The target is a DUF2314 domain-containing protein from Paracoccaceae. Its binding site spans several strands, the helices beside them and nearby loops, mixing charged side chains with hydrophobic ones.

Target sequence: MHIRTKGRLAGLAFLAATSLVAEAGPAPQTLAASPYGATLDAALDAAATRAQTSLPIFILHAFDGAGNARQGAEIKVIYQDADGLDRQAWLPAFSLTDGRITTVLPGTTSRTVLARSAIRDWSLTSHDGRLFGAFTTRAALATADHDSRHAMHRLLMENPLPQAM

The starting design is an 83-residue minibinder that meets this site mainly through its first and third helices: MAIDLRSLIRRLFEAVKGNPSEIPDELIELPASAKSERVREAYKDLLRAFIRKFRALRREDPDNPEFRDNLAKLERALRRVDR

Folding the sequences together gives this model.
Amino acid sequence: MHIRTKGRLAGLAFLAATSLVAEAGPAPQTLAASPYGATLDAALDAAATRAQTSLPIFILHAFDGAGNARQGAEIKVIYQDADGLDRQAWLPAFSLTDGRITTVLPGTTSRTVLARSAIRDWSLTSHDGRLFGAFTTRAALATADHDSRHAMHRLLMENPLPQAM
Amino acid sequence: MAIDLRSLIRRLFEAVKGNPSEIPDELIELPASAKSERVREAYKDLLRAFIRKFRALRREDPDNPEFRDNLAKLERALRRVDR
Repeated sequence: MHIRTKGRLAGLAFLAATSLVAEAGPAPQTLAASPYGATLDAALDAAATRAQTSLPIFILHAFDGAGNARQGAEIKVIYQDADGLDRQAWLPAFSLTDGRITTVLPGTTSRTVLARSAIRDWSLTSHDGRLFGAFTTRAALATADHDSRHAMHRLLMENPLPQAM
Repeated sequence: MAIDLRSLIRRLFEAVKGNPSEIPDELIELPASAKSERVREAYKDLLRAFIRKFRALRREDPDNPEFRDNLAKLERALRRVDR
């Protein structure tokens, strides 16, 4: 896992994970700088950490008995596209194998085991249609205009974590 | 893998927050299919907020084709989902 710009890692990600491993590249695990500046970037990173810390709760709810993602479960992943640029995407198709989340990344044909650091967010659709999780979405609301916040609050559970009733 | 309207609305919000010049067409042009009144009303309100934002952006940069095209697409999407 390598590394290497003003934008991060510093970075990250580890690679898709942590472990510095990918040999040779410059600090690429960075996303393009946000047009909203460093304060929003820090809030998004903190939200991604909350999503990663709560992954065990997501895993309890997100999969069917065969280990495939249920309808309404999604993960936001960071990955490199075919041109080597860092991208993020929400993915609705993934599986749980031996405690690890696997998916077919956009533009690829084989399964990849995702490191926790590659999973930047998750969401689950509740029975009433509102979303649990979506921590990075919630962080972006802090700087959204009033009407956008109002619209999004109608789509989000007040508590981002599913609760036992 | 069918993506429901709530996920599309979340992705649309994130795209506009991130970079309003680069909104993917598929996030704007997909028809609303949600049966929930809450979800449909949230989508319409978000479209109205974004139309207001792009009208302001276009006033400051009136020849920007991306702002003009996104505004037209958002207005079409709102007409499509408005009853």

All structures and binding effects here are computed, and none has been tested by experiment. Each round changes the binder and compares it with the baseline, the best design so far.

Problem: What does R10F/E14I do in the binder's first helix?

Solution: The variant is expected to be a weaker binder, so the baseline stays. Arg10 and Glu14 originally form salt bridges with the target's Glu74 and Lys76, along with hydrogen bonds nearby. Phenylalanine and isoleucine can supply neither, which may explain the loss, but the variant has no reliable pose to inspect.

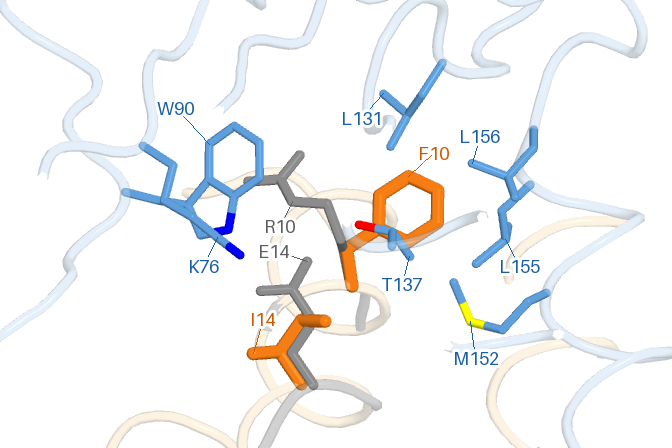
R10F/E14I overlaid on the earlier pose near the target's Lys76, Trp90 and Thr137, with old side chains gray, new ones orange and target residues blue. Only one of the repeated predictions is pictured each time, with dashes for its possible hydrogen bonds; a bond that most other predictions lack is treated as absent in the text.

Problem: How does R38S, in the third helix, fare?

Solution: Predicted binding is about the same, and Arg38 stays. It hydrogen-bonds to the backbone of the target's Asp128 and rests against Arg130 and Arg154, while serine makes no lasting contact. Relief from neighboring positive charge may offset the lost contacts.

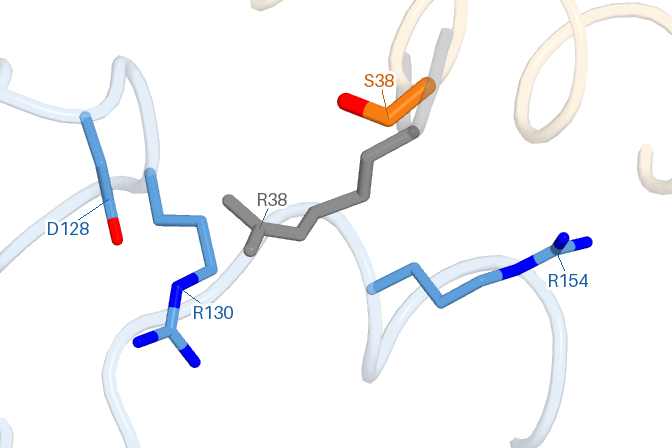
R38S near the target's Asp128, Arg130 and Arg154.

Problem: What happens with E14A?

Solution: This change is predicted to diminish binding and is dropped. Alanine cannot reproduce Glu14's salt bridge to the target's Lys76 or its hydrogen bonds to Trp90 and Thr137. The new pose is uncertain, but the result suggests that this polar side chain matters in its own right.

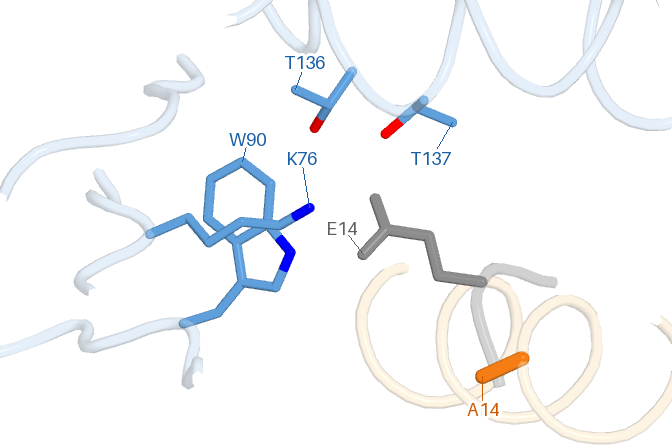
E14A overlaid on the earlier pose, beside the target's Lys76, Trp90, Thr136 and Thr137.

Problem: What about L74F, in the binder's fourth helix?

Solution: The variant is expected to be a stronger binder and becomes the baseline. Neither side chain touches the target consistently, so contacts do not explain the gain. The larger ring might improve the binder's internal packing.

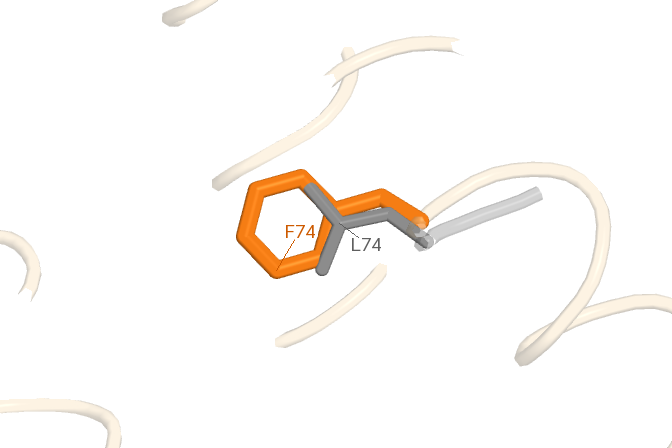
L74F, with no target residue close enough to draw.

Problem: How does M1P/A2P affect the design?

Solution: The pair is predicted to boost binding and is carried forward. In the binder's opening loop, Met1 lies against the target's Pro92, whereas Pro1 only grazes it. Position 2 stays clear either way. Prolines restrict backbone motion, so a stiffer terminus is one possible reason.

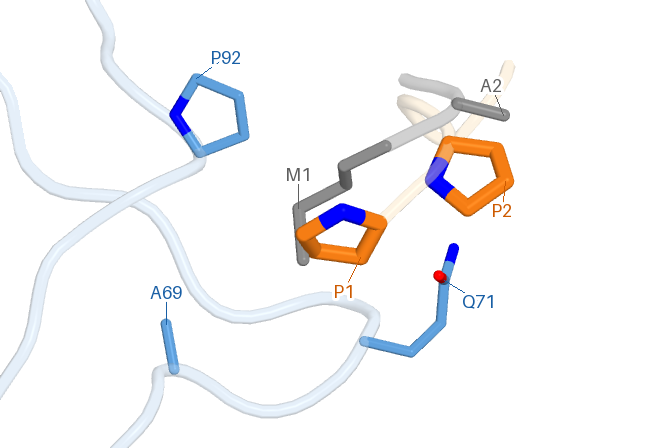
M1P/A2P near the target's Ala69, Gln71 and Pro92.

Problem: What comes of P1M/I9V/K35T?

Solution: Binding is predicted to diminish, and the baseline holds. In the first helix, Ile9 contacts the target's Met152 and Leu155, but the shorter valine reaches only Leu155. The restored Met1 meets the target's Arg70 and Gln71, while loop position 35 has no steady contact before or after. Thinner hydrophobic packing or the lost proline could be responsible.

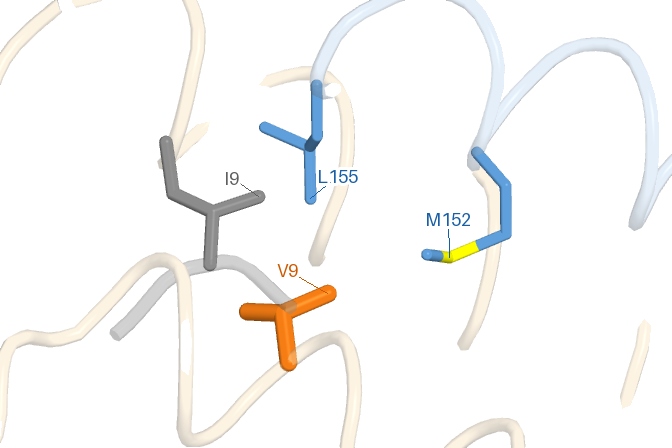
I9V beside the target's Met152 and Leu155.

Problem: What is the effect of E14Q/K17Y?

Solution: This design is expected to be a much weaker binder and is set aside. Gln14 keeps the hydrogen bonds to the target's Trp90 and Thr137 but loses the Lys76 salt bridge. One helical turn along, Tyr17 trades lysine's hydrogen bonds with the target's Thr143 for bonds to Ser148 and the Asp145 backbone. The pose shifts, and the binder's Phe13 and Ala49 each lose a contact. Both the missing charge and the bulky ring are suspects.

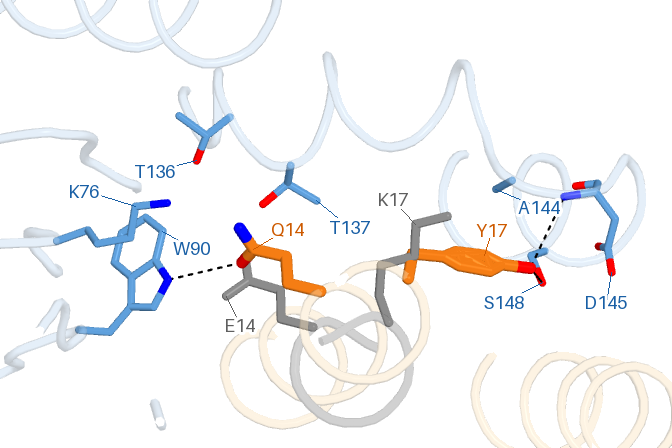
E14Q/K17Y among the target's Lys76, Trp90, Thr137, Asp145 and Ser148.

Problem: How does the first helix respond to R11W?

Solution: The change is predicted to diminish binding sharply, so Arg11 stays. Arginine pairs with the target's Glu74, lies against Trp90 and hydrogen-bonds to that residue's backbone. Tryptophan lacks the charge and flexibility that probably allow this, although its own placement cannot be modeled with confidence.

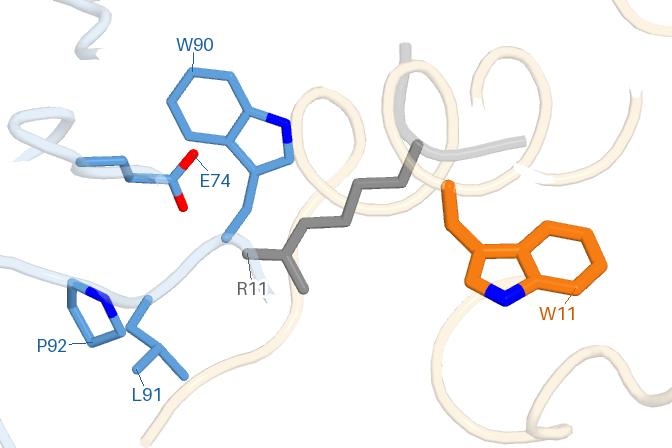
R11W overlaid on the earlier pose near the target's Glu74, Trp90 and Pro92.

Problem: Where does S7T/R10M/R11K lead?

Solution: It yields what is expected to be a weaker binder, and is not kept. Thr7 preserves serine's hydrogen bond to the target's Glu74. Met10 nestles against the target's Trp90, Leu131 and Thr137 but gives up the Glu74 salt bridge and Ser123 hydrogen bond. Lys11 still pairs with Glu74 but misses the Trp90 backbone. The pose moves too, so no single change can be blamed.

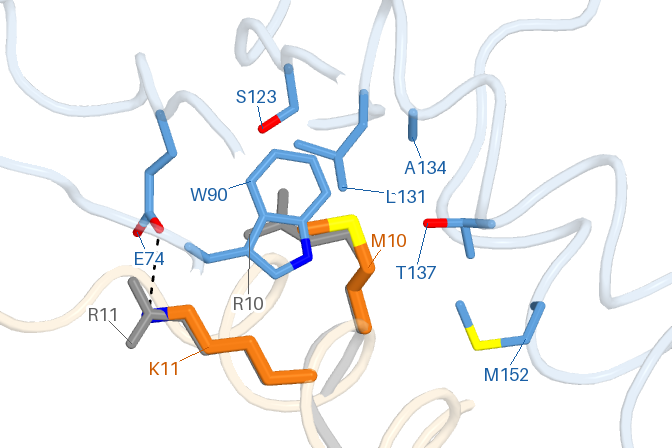
R10M/R11K near the target's Glu74, Trp90 and Ser123, with the old binder overlaid on the new pose.

Problem: What does V39L/D45Y do in the third helix?

Solution: A large drop in binding is predicted, leaving the baseline in place. Leu39, though larger than valine, only brushes the target's Leu155. Tyr45 spreads over the target's Asp147, His150, Ala151 and Arg154, but forfeits aspartate's salt bridge to Arg154, and the binder shifts. The added surface apparently cannot make up for lost charge or a poorer fit.

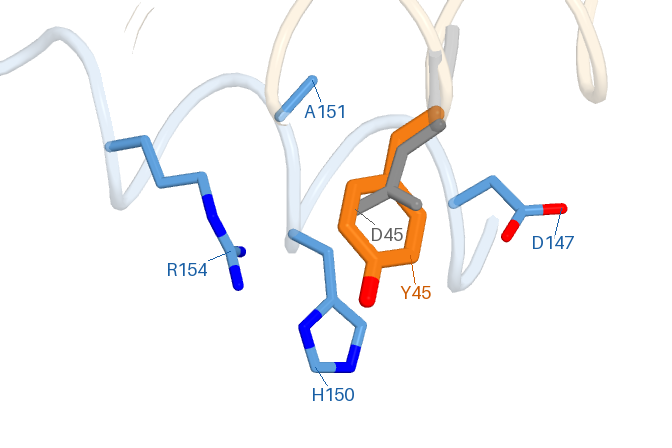
D45Y near the target's Asp147, His150, Ala151 and Arg154, with the old binder overlaid on the new pose.

Problem: How does D45E/D61H compare?

Solution: Together these changes are predicted to boost binding, and both enter the baseline. Glu45 retains the salt bridge to the target's Arg154, adds a hydrogen bond to His150 and rests against Ala151. Loop position 61 has no lasting target contact in either form. Glutamate's extra reach is the visible explanation, though it is not tested alone.

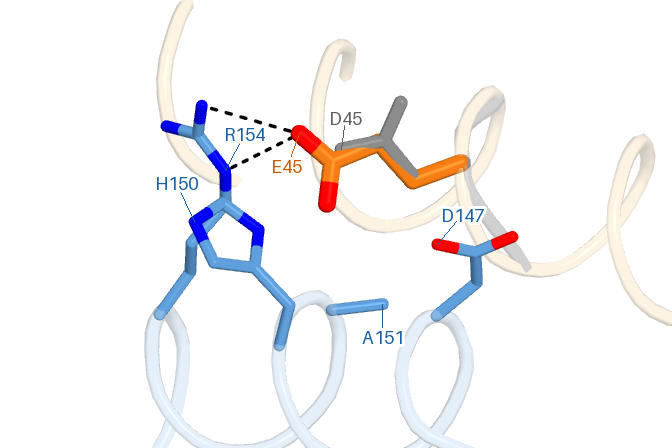
D45E beside the target's His150, Ala151 and Arg154, with the old binder overlaid on the new pose.

Problem: What follows from R6L/K17Q/A56R?

Solution: The result is expected to be a stronger binder, and all three changes are kept. In the first helix, Leu6 loses arginine's hydrogen bond to the target's Gly129 backbone but adds Leu155 to its contacts with Gly129 and Leu131. Gln17 leaves the target's Thr143 for Ala140 and Ala144, while position 56 remains off the interface. As the pose shifts, the binder's Ile9 gains contact with the target's Met152. Better hydrophobic packing may outweigh the lost hydrogen bonds.

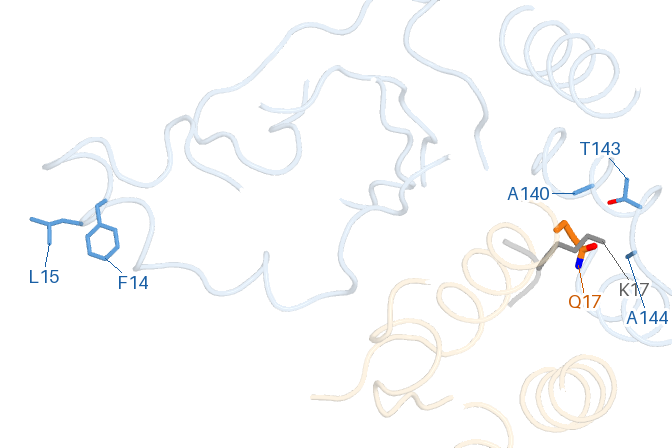
K17Q near the target's Ala140, Thr143 and Ala144.

Problem: What happens with P24N, in a binder loop?

Solution: It is predicted to diminish binding greatly and is discarded. Neither residue has a steady target contact, yet the pose changes. The binder's Ser7, Ile9 and Arg38 lose interactions with the target's Glu74, Met152 and Asp128, respectively, while new contacts form near the binder's N-terminus. Proline may hold the loop in a shape that positions the helices.

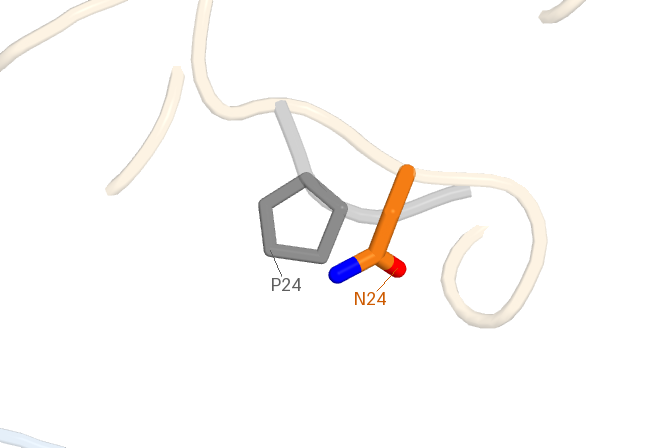
P24N, with the old binder overlaid on the new pose and no target residue close enough to draw.

Problem: What is the effect of E41K?

Solution: The variant is expected to bind about as well, so Glu41 stays. The pose shifts, but both side chains merely skim the target's Arg154 from the third helix, which probably explains why reversing the charge matters so little.

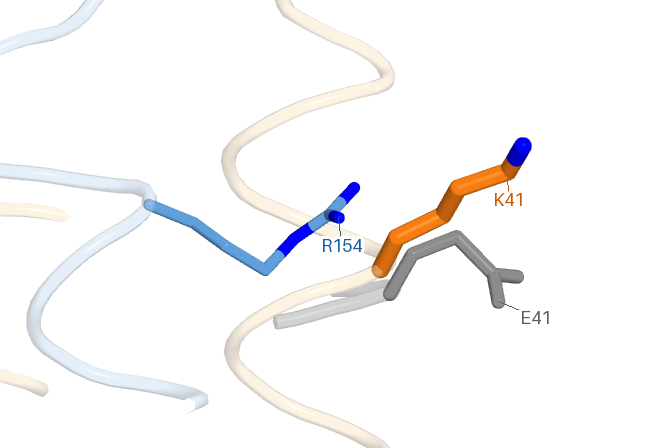
E41K beside the target's Arg154.

Problem: How does E14D/G18A fare?

Solution: Predicted binding hardly changes, and the baseline stands. In a shifted pose, Asp14 keeps the hydrogen bonds to the target's Trp90 and Thr137, losing both the Lys76 salt bridge and a close approach to the like-charged Asp121. Those effects may cancel. Ala18 loses glycine's faint contact with the target's Ala33 and Pro35.

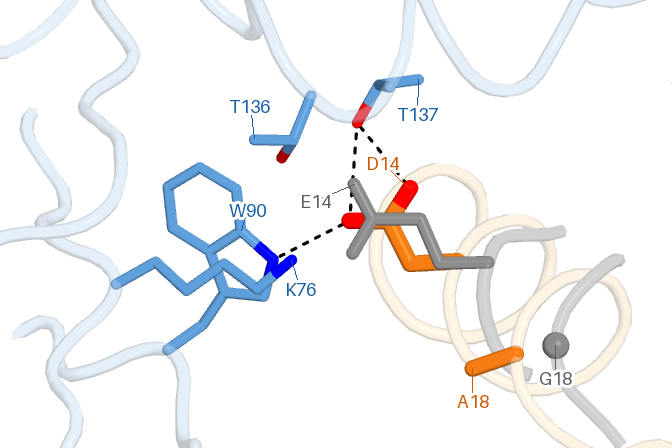
E14D/G18A near the target's Lys76, Trp90, Thr136 and Thr137.

Problem: What about R10L/Q17V/E41Q?

Solution: The trio is predicted to leave binding roughly level and is not adopted. Leu10 loses arginine's bonds to the target's Glu74 and Ser123 but still lies against Trp90, Leu131 and Thr137. Val17 and Gln41 touch the target only lightly, and the pose shifts. Hydrophobic packing seems sufficient at position 10 in this setting, which cautions against blaming the earlier losses on its charge alone.

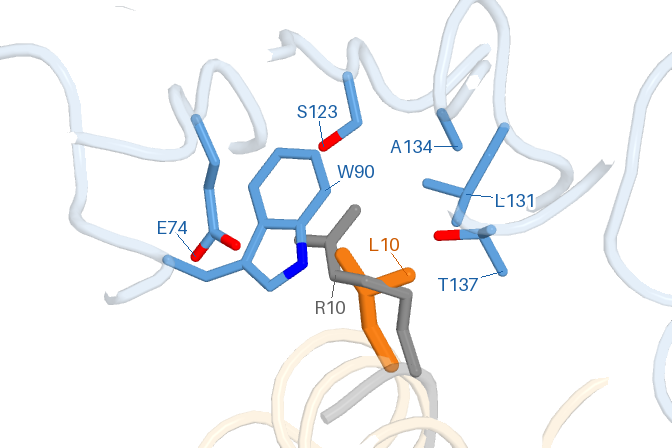
R10L among the target's Glu74, Trp90, Ser123, Leu131 and Thr137.

Problem: What comes of V39T/A72E?

Solution: Little difference in binding is expected, so neither change is kept. Thr39 loosens valine's contact with the target's Leu155 and grazes Gly129, while position 72 in the fourth helix stays out of contact. The binder's Arg10 and Arg38 each lose an interaction, apparently at little cost.

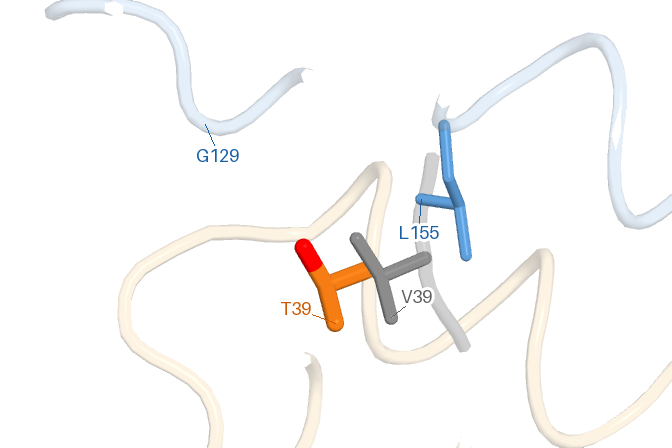
V39T beside the target's Gly129 and Leu155.

The best design carries M1P/A2P/R6L/K17Q/D45E/A56R/D61H/L74F. It has a confidently modeled interface and is expected to be a much stronger binder than the start.

Final sequence: PPIDLLSLIRRLFEAVQGNPSEIPDELIELPASAKSERVREAYKELLRAFIRKFRRLRREHPDNPEFRDNLAKFERALRRVDR

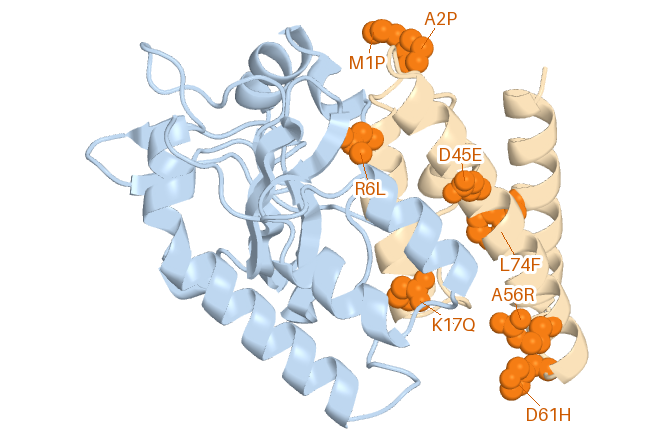
The final complex, with the target pale blue, the binder pale orange and side chains that differ from the start as orange spheres.

For this target, the predictions favor hydrophobic packing flanked by well-placed polar groups. The binder's Leu6, Ile9, Phe13 and Leu46 cover the patch around the target's Leu131, Leu141, Met152 and Leu155, although Phe13 and Leu46 are never varied. Binder position 11 favors arginine, facing the target's Glu74 and Trp90, and position 14 favors an acid that hydrogen-bonds to Trp90 and Thr137. Position 45 favors glutamate, reaching the target's His150 and Arg154. Position 10 takes arginine or, in one combination, leucine, while positions 38 and 41 are more forgiving.

Away from the main contacts, the predictions favor keeping the binder's Pro24, Phe74 and opening prolines. They argue against tryptophan at position 11, a nonpolar residue at 14, and the combinations that put tyrosine at 17 or 45.